# Minibinder substitutions against a Rhodocyclales single-stranded DNA-binding protein

Target, single-stranded DNA-binding protein from Rhodocyclales: MSAVQPIPSQSPQTTIKPGQVLVVGRCVSAKRQGQLYVHLIVMPAPDPYSSPATVEVLAKTRQADSEQDVRLLCRLGGYRRSYKSVDRETGEVRNVQTADNKLFLLED

Starting minibinder: SEYDEDFEAMLARFPSRRGRRIAERKFRGFMREAERKGLSEEELNEAFDIFMPMMYLLLMEADAAQ

All structures and effects on binding described here are computed predictions, not laboratory measurements.

## 1. E5K/D6N/M60P

E5K/D6N/M60P scores far below the starting design, which remains the incumbent. Originally, in the binder's first helix, Glu5 hydrogen-bonds through its backbone to the target's Arg80, while Asp6 forms salt bridges with target Arg80 and Arg81 and hydrogen-bonds to Ser82. Met60, in the third helix, rests against target Arg75. The mutant cannot be placed reliably. Shifting charge toward positive beside arginines could be responsible, as could putting proline into a helix.

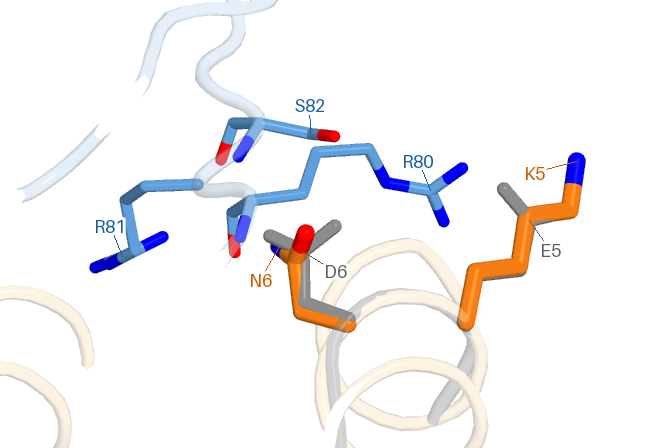
D6N and E5K laid onto the earlier pose near target Arg80, Arg81 and Ser82, with old side chains gray, new ones orange and target residues blue. Only one of the repeated predictions is pictured each time, with dashes for its possible hydrogen bonds; the text goes by what most predictions agree on, which may be fewer bonds.

## 2. M54E

M54E is predicted to boost binding and becomes the incumbent. In the third helix, Met54 lies against the target's Gln35 and Leu36. Glutamate keeps that contact and adds a hydrogen bond to the Gln35 backbone, which methionine is poorly suited to make. This bond plausibly outweighs the loss of binder Asp6's salt bridge to target Arg81 and binder Tyr56's contact with target Tyr79.

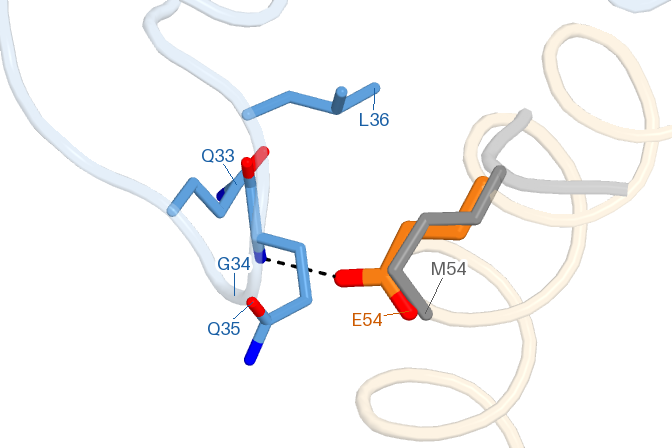
M54E beside target Gln33, Gly34, Gln35 and Leu36.

## 3. D4E

D4E is predicted to be tolerated, scoring level with the incumbent, and is not kept. Neither acid makes lasting contact with the target from this first-helix position, so the extra methylene probably has little to affect.

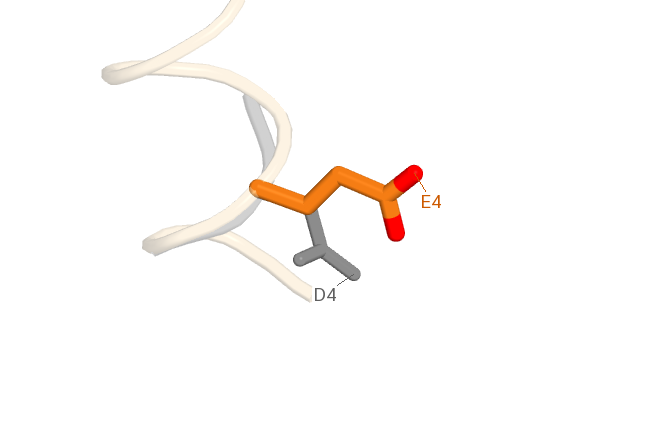
D4E, with no target residue close enough to draw.

## 4. D6L/A9Q/E54R

D6L/A9Q/E54R is expected to hurt severely and is discarded. No trustworthy pose emerges, so only the old contacts offer clues. Leucine cannot reproduce Asp6's polar bonds to the target's Arg80 and Ser82, and arginine cannot accept a hydrogen bond from the target's Gln35 backbone as Glu54 can. Glutamine also adds bulk where Ala9 only grazes target Arg80.

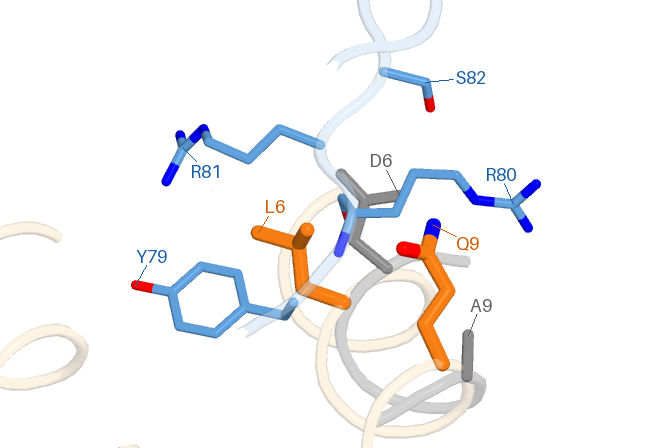
D6L and A9Q near target Tyr79, Arg80, Arg81 and Ser82.

## 5. I50E/E54R/Y56F

The third-helix mutant I50E/E54R/Y56F is predicted to be highly damaging and is dropped. Glu50 gives up isoleucine's contact with the target's Gln33. Arg54 stays against target Gln35 and Leu36 but lacks the backbone hydrogen bond. Phe56 retains target Gly77 and Phe104, exchanging Gly78 for Arg75 and Tyr79.

Elsewhere, binder Asp6 regains its salt bridge to target Arg81, and binder Arg13 bonds to the target's Gly77 backbone while approaching the like-charged Arg75. The losses at positions 50 and 54 are plausible causes, though neither is isolated.

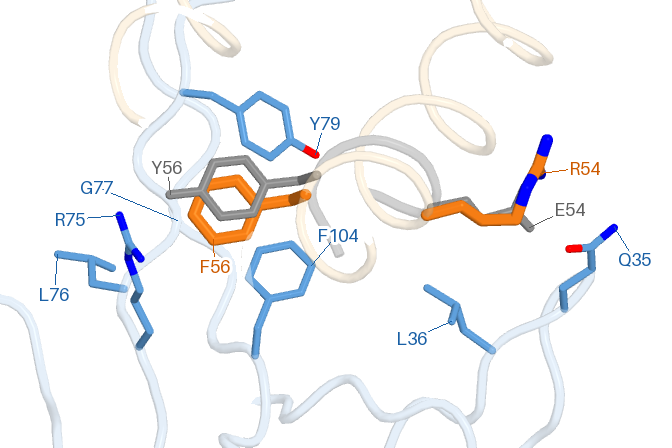
Y56F and E54R among target Gln35, Leu36, Arg75, Gly77, Tyr79 and Phe104.

## 6. E2A/I50M/E54K

E2A/I50M/E54K scores far below the incumbent, which stands. Ala2 only brushes the target's Ser82, where Glu2 made fuller contact, and Met50 preserves the contact with target Gln33. Lys54 loses the hydrogen bond and nearly all contact with target Gln35 and Leu36. Although binder Asp6 recovers target Arg81 and binder Pro53 reaches target Tyr79, the result again suggests that a cation suits position 54 poorly.

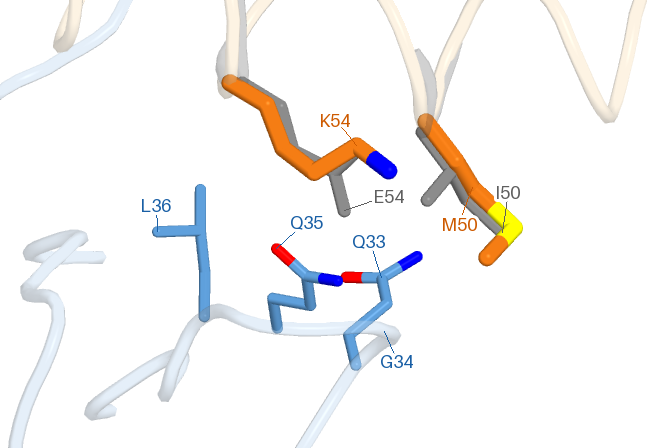
E54K and I50M beside target Gln33, Gly34, Gln35 and Leu36.

## 7. E5R/N45Y/P53I

E5R/N45Y/P53I is predicted to diminish binding sharply and is set aside. Arg5 keeps the backbone-mediated bond to the target's Arg80, but Tyr45 merely leans on target Arg81, to which Asn45 hydrogen-bonds. Ile53 adds target Tyr79 and Lys102 to proline's partners, Leu58 and Phe104.

Binder Asp6 switches its salt bridge from target Arg80 to Arg81, binder Arg13 and Asp49 gain hydrogen bonds, and Glu54 loses its bond to target Gln35. The bulkier residue at 53 may be displacing the helix, so broader contact need not mean a better fit.

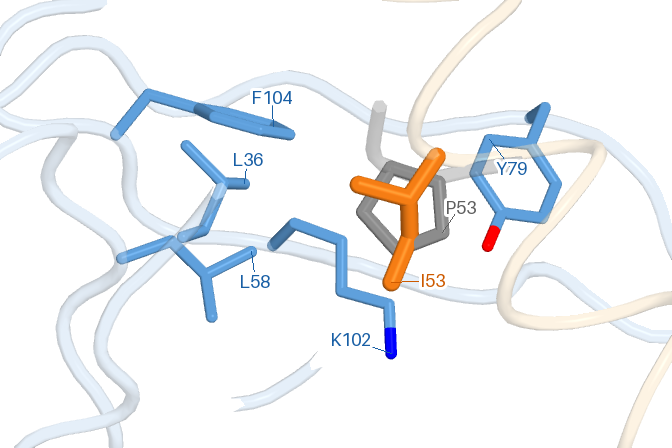
P53I among target Leu36, Leu58, Tyr79, Lys102 and Phe104.

## 8. R25M

R25M is expected neither to help nor to hurt, and the incumbent is unchanged. Position 25 lies in the second helix, where neither arginine nor methionine steadily engages the target. Removing a charge there appears to matter little.

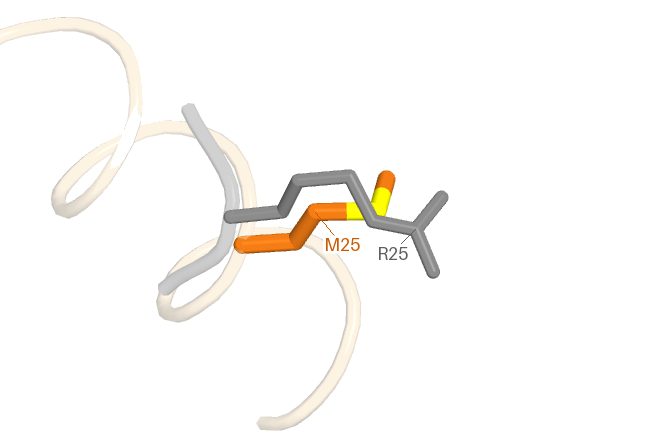
R25M, with no target residue within drawing range.

## 9. F48Y/I50R/M52A

A large drop in binding is predicted for F48Y/I50R/M52A, so it is not retained. Tyr48 lies against the target's Arg81 as phenylalanine does, and Ala52 still meets target Tyr79, though with much less side chain than methionine offers. Arg50 scarcely reaches Ile50's partner, target Gln33, and binder Tyr56 loses target Gly78. Thinner nonpolar packing along the third helix is a reasonable explanation.

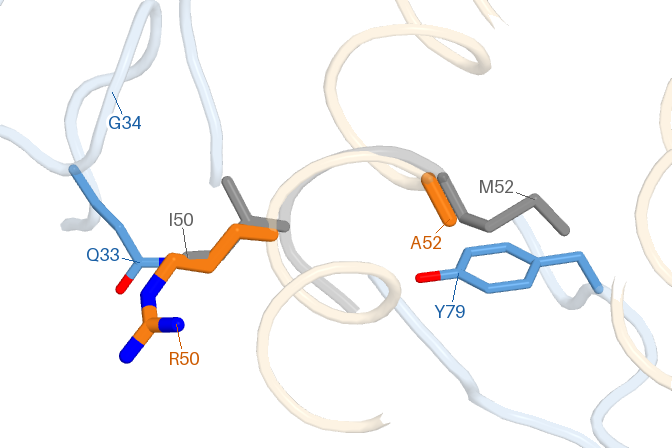
I50R and M52A near target Gln33, Gly34 and Tyr79.

## 10. E2R/D6Q/N45D

E2R/D6Q/N45D is predicted to be tolerated, without displacing the incumbent. Arg2 adds a hydrogen bond to the target's Ser82 backbone but sits near the like-charged Arg81. Gln6 loses aspartate's salt bridge to target Arg80, yet hydrogen-bonds to Arg81 and the Ser82 backbone. Asp45 upgrades asparagine's hydrogen bond with target Arg81 to a salt bridge and touches Tyr83.

Binder Glu41 also pairs with target Lys84 and binder Asp49 bonds to target Tyr83, while Glu5 loses its bond to target Arg80. Gains seem to offset losses, and the charge at position 6 is dispensable in this setting.

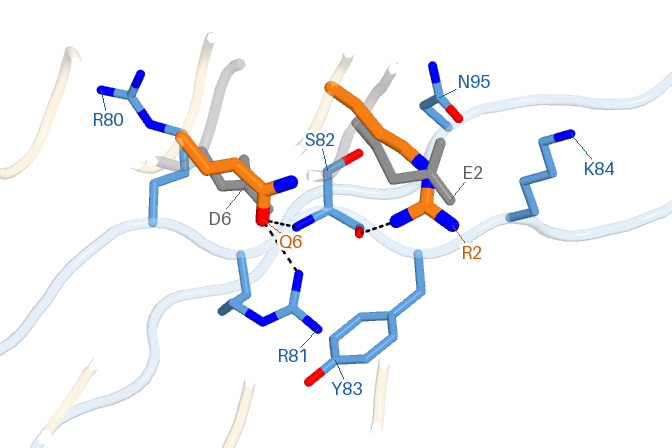
D6Q and E2R near target Arg80, Arg81, Ser82, Tyr83, Lys84 and Asn95.

## 11. E2L/R13Q/R25M

E2L/R13Q/R25M is predicted to be advantageous, and all three substitutions pass into the new incumbent. Where Glu2 touches only the target's Ser82, leucine extends to Tyr83 and Asn95, offering nonpolar surface to the tyrosine. Gln13 hydrogen-bonds to the target's Gly78 backbone, whereas Arg13 has no steady partner. Met25 stays clear of the target and was neutral alone, so the gain probably comes from position 2, position 13 or both.

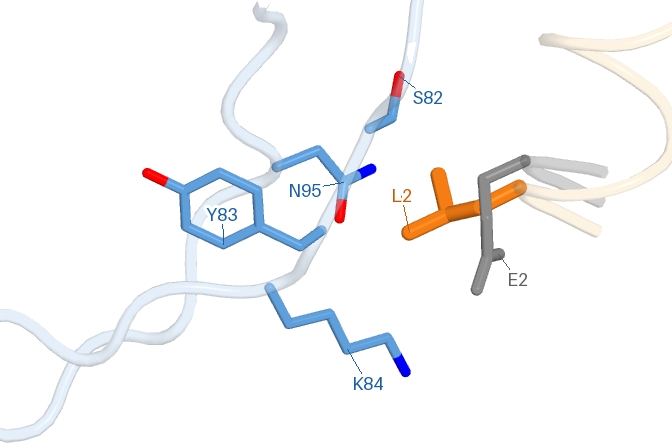
E2L beside target Ser82, Tyr83, Lys84 and Asn95.

## 12. D49E

D49E scores about the same as the incumbent and is not adopted. Either acid at this third-helix position forms a salt bridge with the target's Arg81 while lying near the like-charged Asp100. The longer side chain apparently leaves that balance intact.

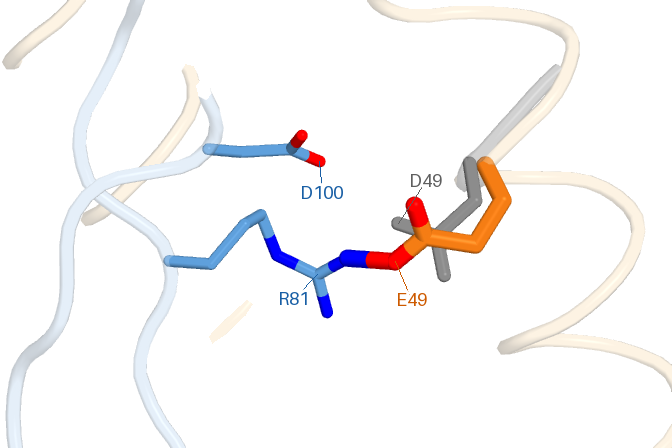
D49E near target Arg81 and Asp100.

## 13. I50Y/M52F/P53L

I50Y/M52F/P53L is expected to hurt greatly, and the incumbent holds. Tyr50 maintains contact with the target's Gln33, and Phe52 reaches target Arg81 as well as Tyr79. Leu53 keeps target Leu58 and Phe104 and gains a hydrogen bond from its own backbone to Tyr79.

Binder Tyr56 and Leu57 also gain contacts, but Phe48 leaves target Arg81 and Glu54 parts from target Gln35. As with Ile53, added bulk may push the helix out of its favored position.

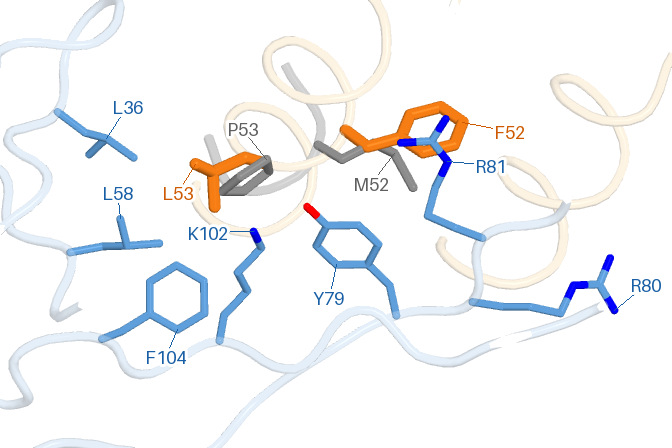
P53L and M52F among target Leu36, Leu58, Tyr79, Arg81, Lys102 and Phe104.

## 14. E8M

E8M leaves predicted binding essentially unchanged and is not carried forward. Although position 8 shares the first helix with several interface residues, neither glutamate nor methionine holds a contact with the target, which probably explains the indifference.

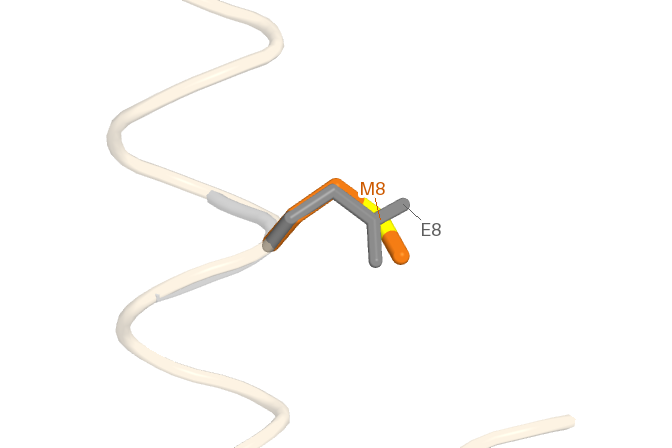
E8M, with no target residue near enough to show.

## 15. D6I/F48L/L57T

D6I/F48L/L57T scores below the incumbent and is passed over. Ile6 lies against the target's Arg80 and Arg81 but forfeits aspartate's salt bridge and its hydrogen bonds to Ser82. Leu48 loses phenylalanine's contact with target Arg81, and Thr57 keeps target Lys60 while trading Phe104 for Leu36.

Binder Glu5 and Asn45 lose their hydrogen bonds too, and Leu2 leaves target Tyr83. New contacts from binder Phe14 to target Arg75 and binder Glu41 to target Lys84 seem too little to repay the weaker hold around the target's Arg80 to Tyr83.

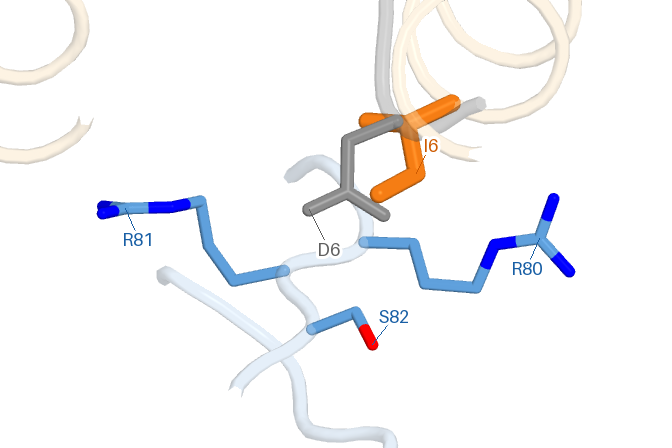
D6I beside target Arg80, Arg81 and Ser82.

## 16. M10Q/N45Q/Y56G

M10Q/N45Q/Y56G is predicted to diminish binding and is not kept. Gln10 preserves methionine's contact with the target's Tyr79, which binder Pro53 now also meets. Gln45 only skims target Arg81, without asparagine's hydrogen bond. Gly56 abandons tyrosine's contacts with target Gly77, Gly78 and Phe104. Losing that ring is a plausible cost, especially since glycine tends to destabilize helices.

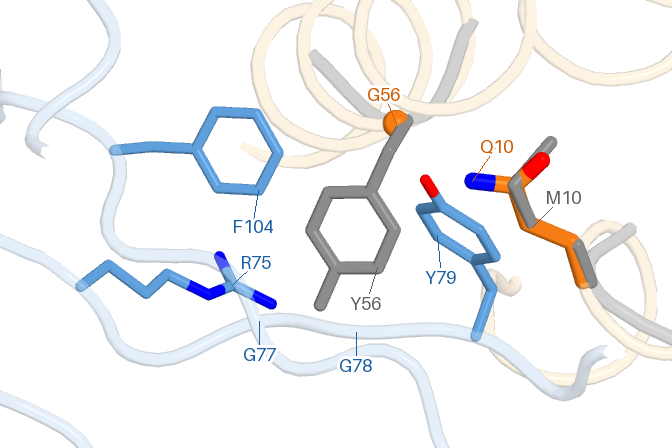
Y56G and M10Q near target Arg75, Gly77, Gly78, Tyr79 and Phe104.

## What the predictions favor

The best design carries E2L/R13Q/R25M/M54E and scores far above the start, with a confidently predicted interface.

Final sequence: SLYDEDFEAMLAQFPSRRGRRIAEMKFRGFMREAERKGLSEEELNEAFDIFMPEMYLLLMEADAAQ

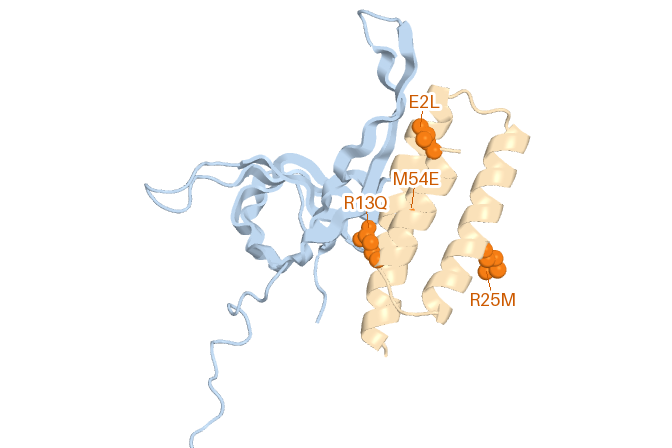
The final complex, with the target pale blue, the binder pale orange and side chains that differ from the start as orange spheres.

The predictions favor a binder whose first and third helices meet the target's strand from Gly77 to Lys84 with polar bonds and closely fitted packing. Around the target's Arg80, Arg81 and Ser82, that means acids or amides at binder positions 6 and 45, either acid at 49, and a ring at 48. Leu2 against target Tyr83 and Gln13 at the target's Gly78 backbone are favored together. The clearest single preference is Glu54, bonded to the target's Gln35 backbone.

The modelled packing relies on binder Met10 and Met52 at target Tyr79, Ile50 at target Gln33, and compact Pro53, aromatic Tyr56 and aliphatic Leu57 around target Phe104. Binder Met60 meets target Arg75, and binder Glu61 pairs with target Lys60. Binder positions 4, 8 and 25 accept the substitutions tried.

The features to avoid, inferred from combined substitutions and therefore tentative, are a cation at binder position 54, a hydrophobic residue at 6, a charge at 50, extra bulk at 53, glycine at 56 and proline at 60.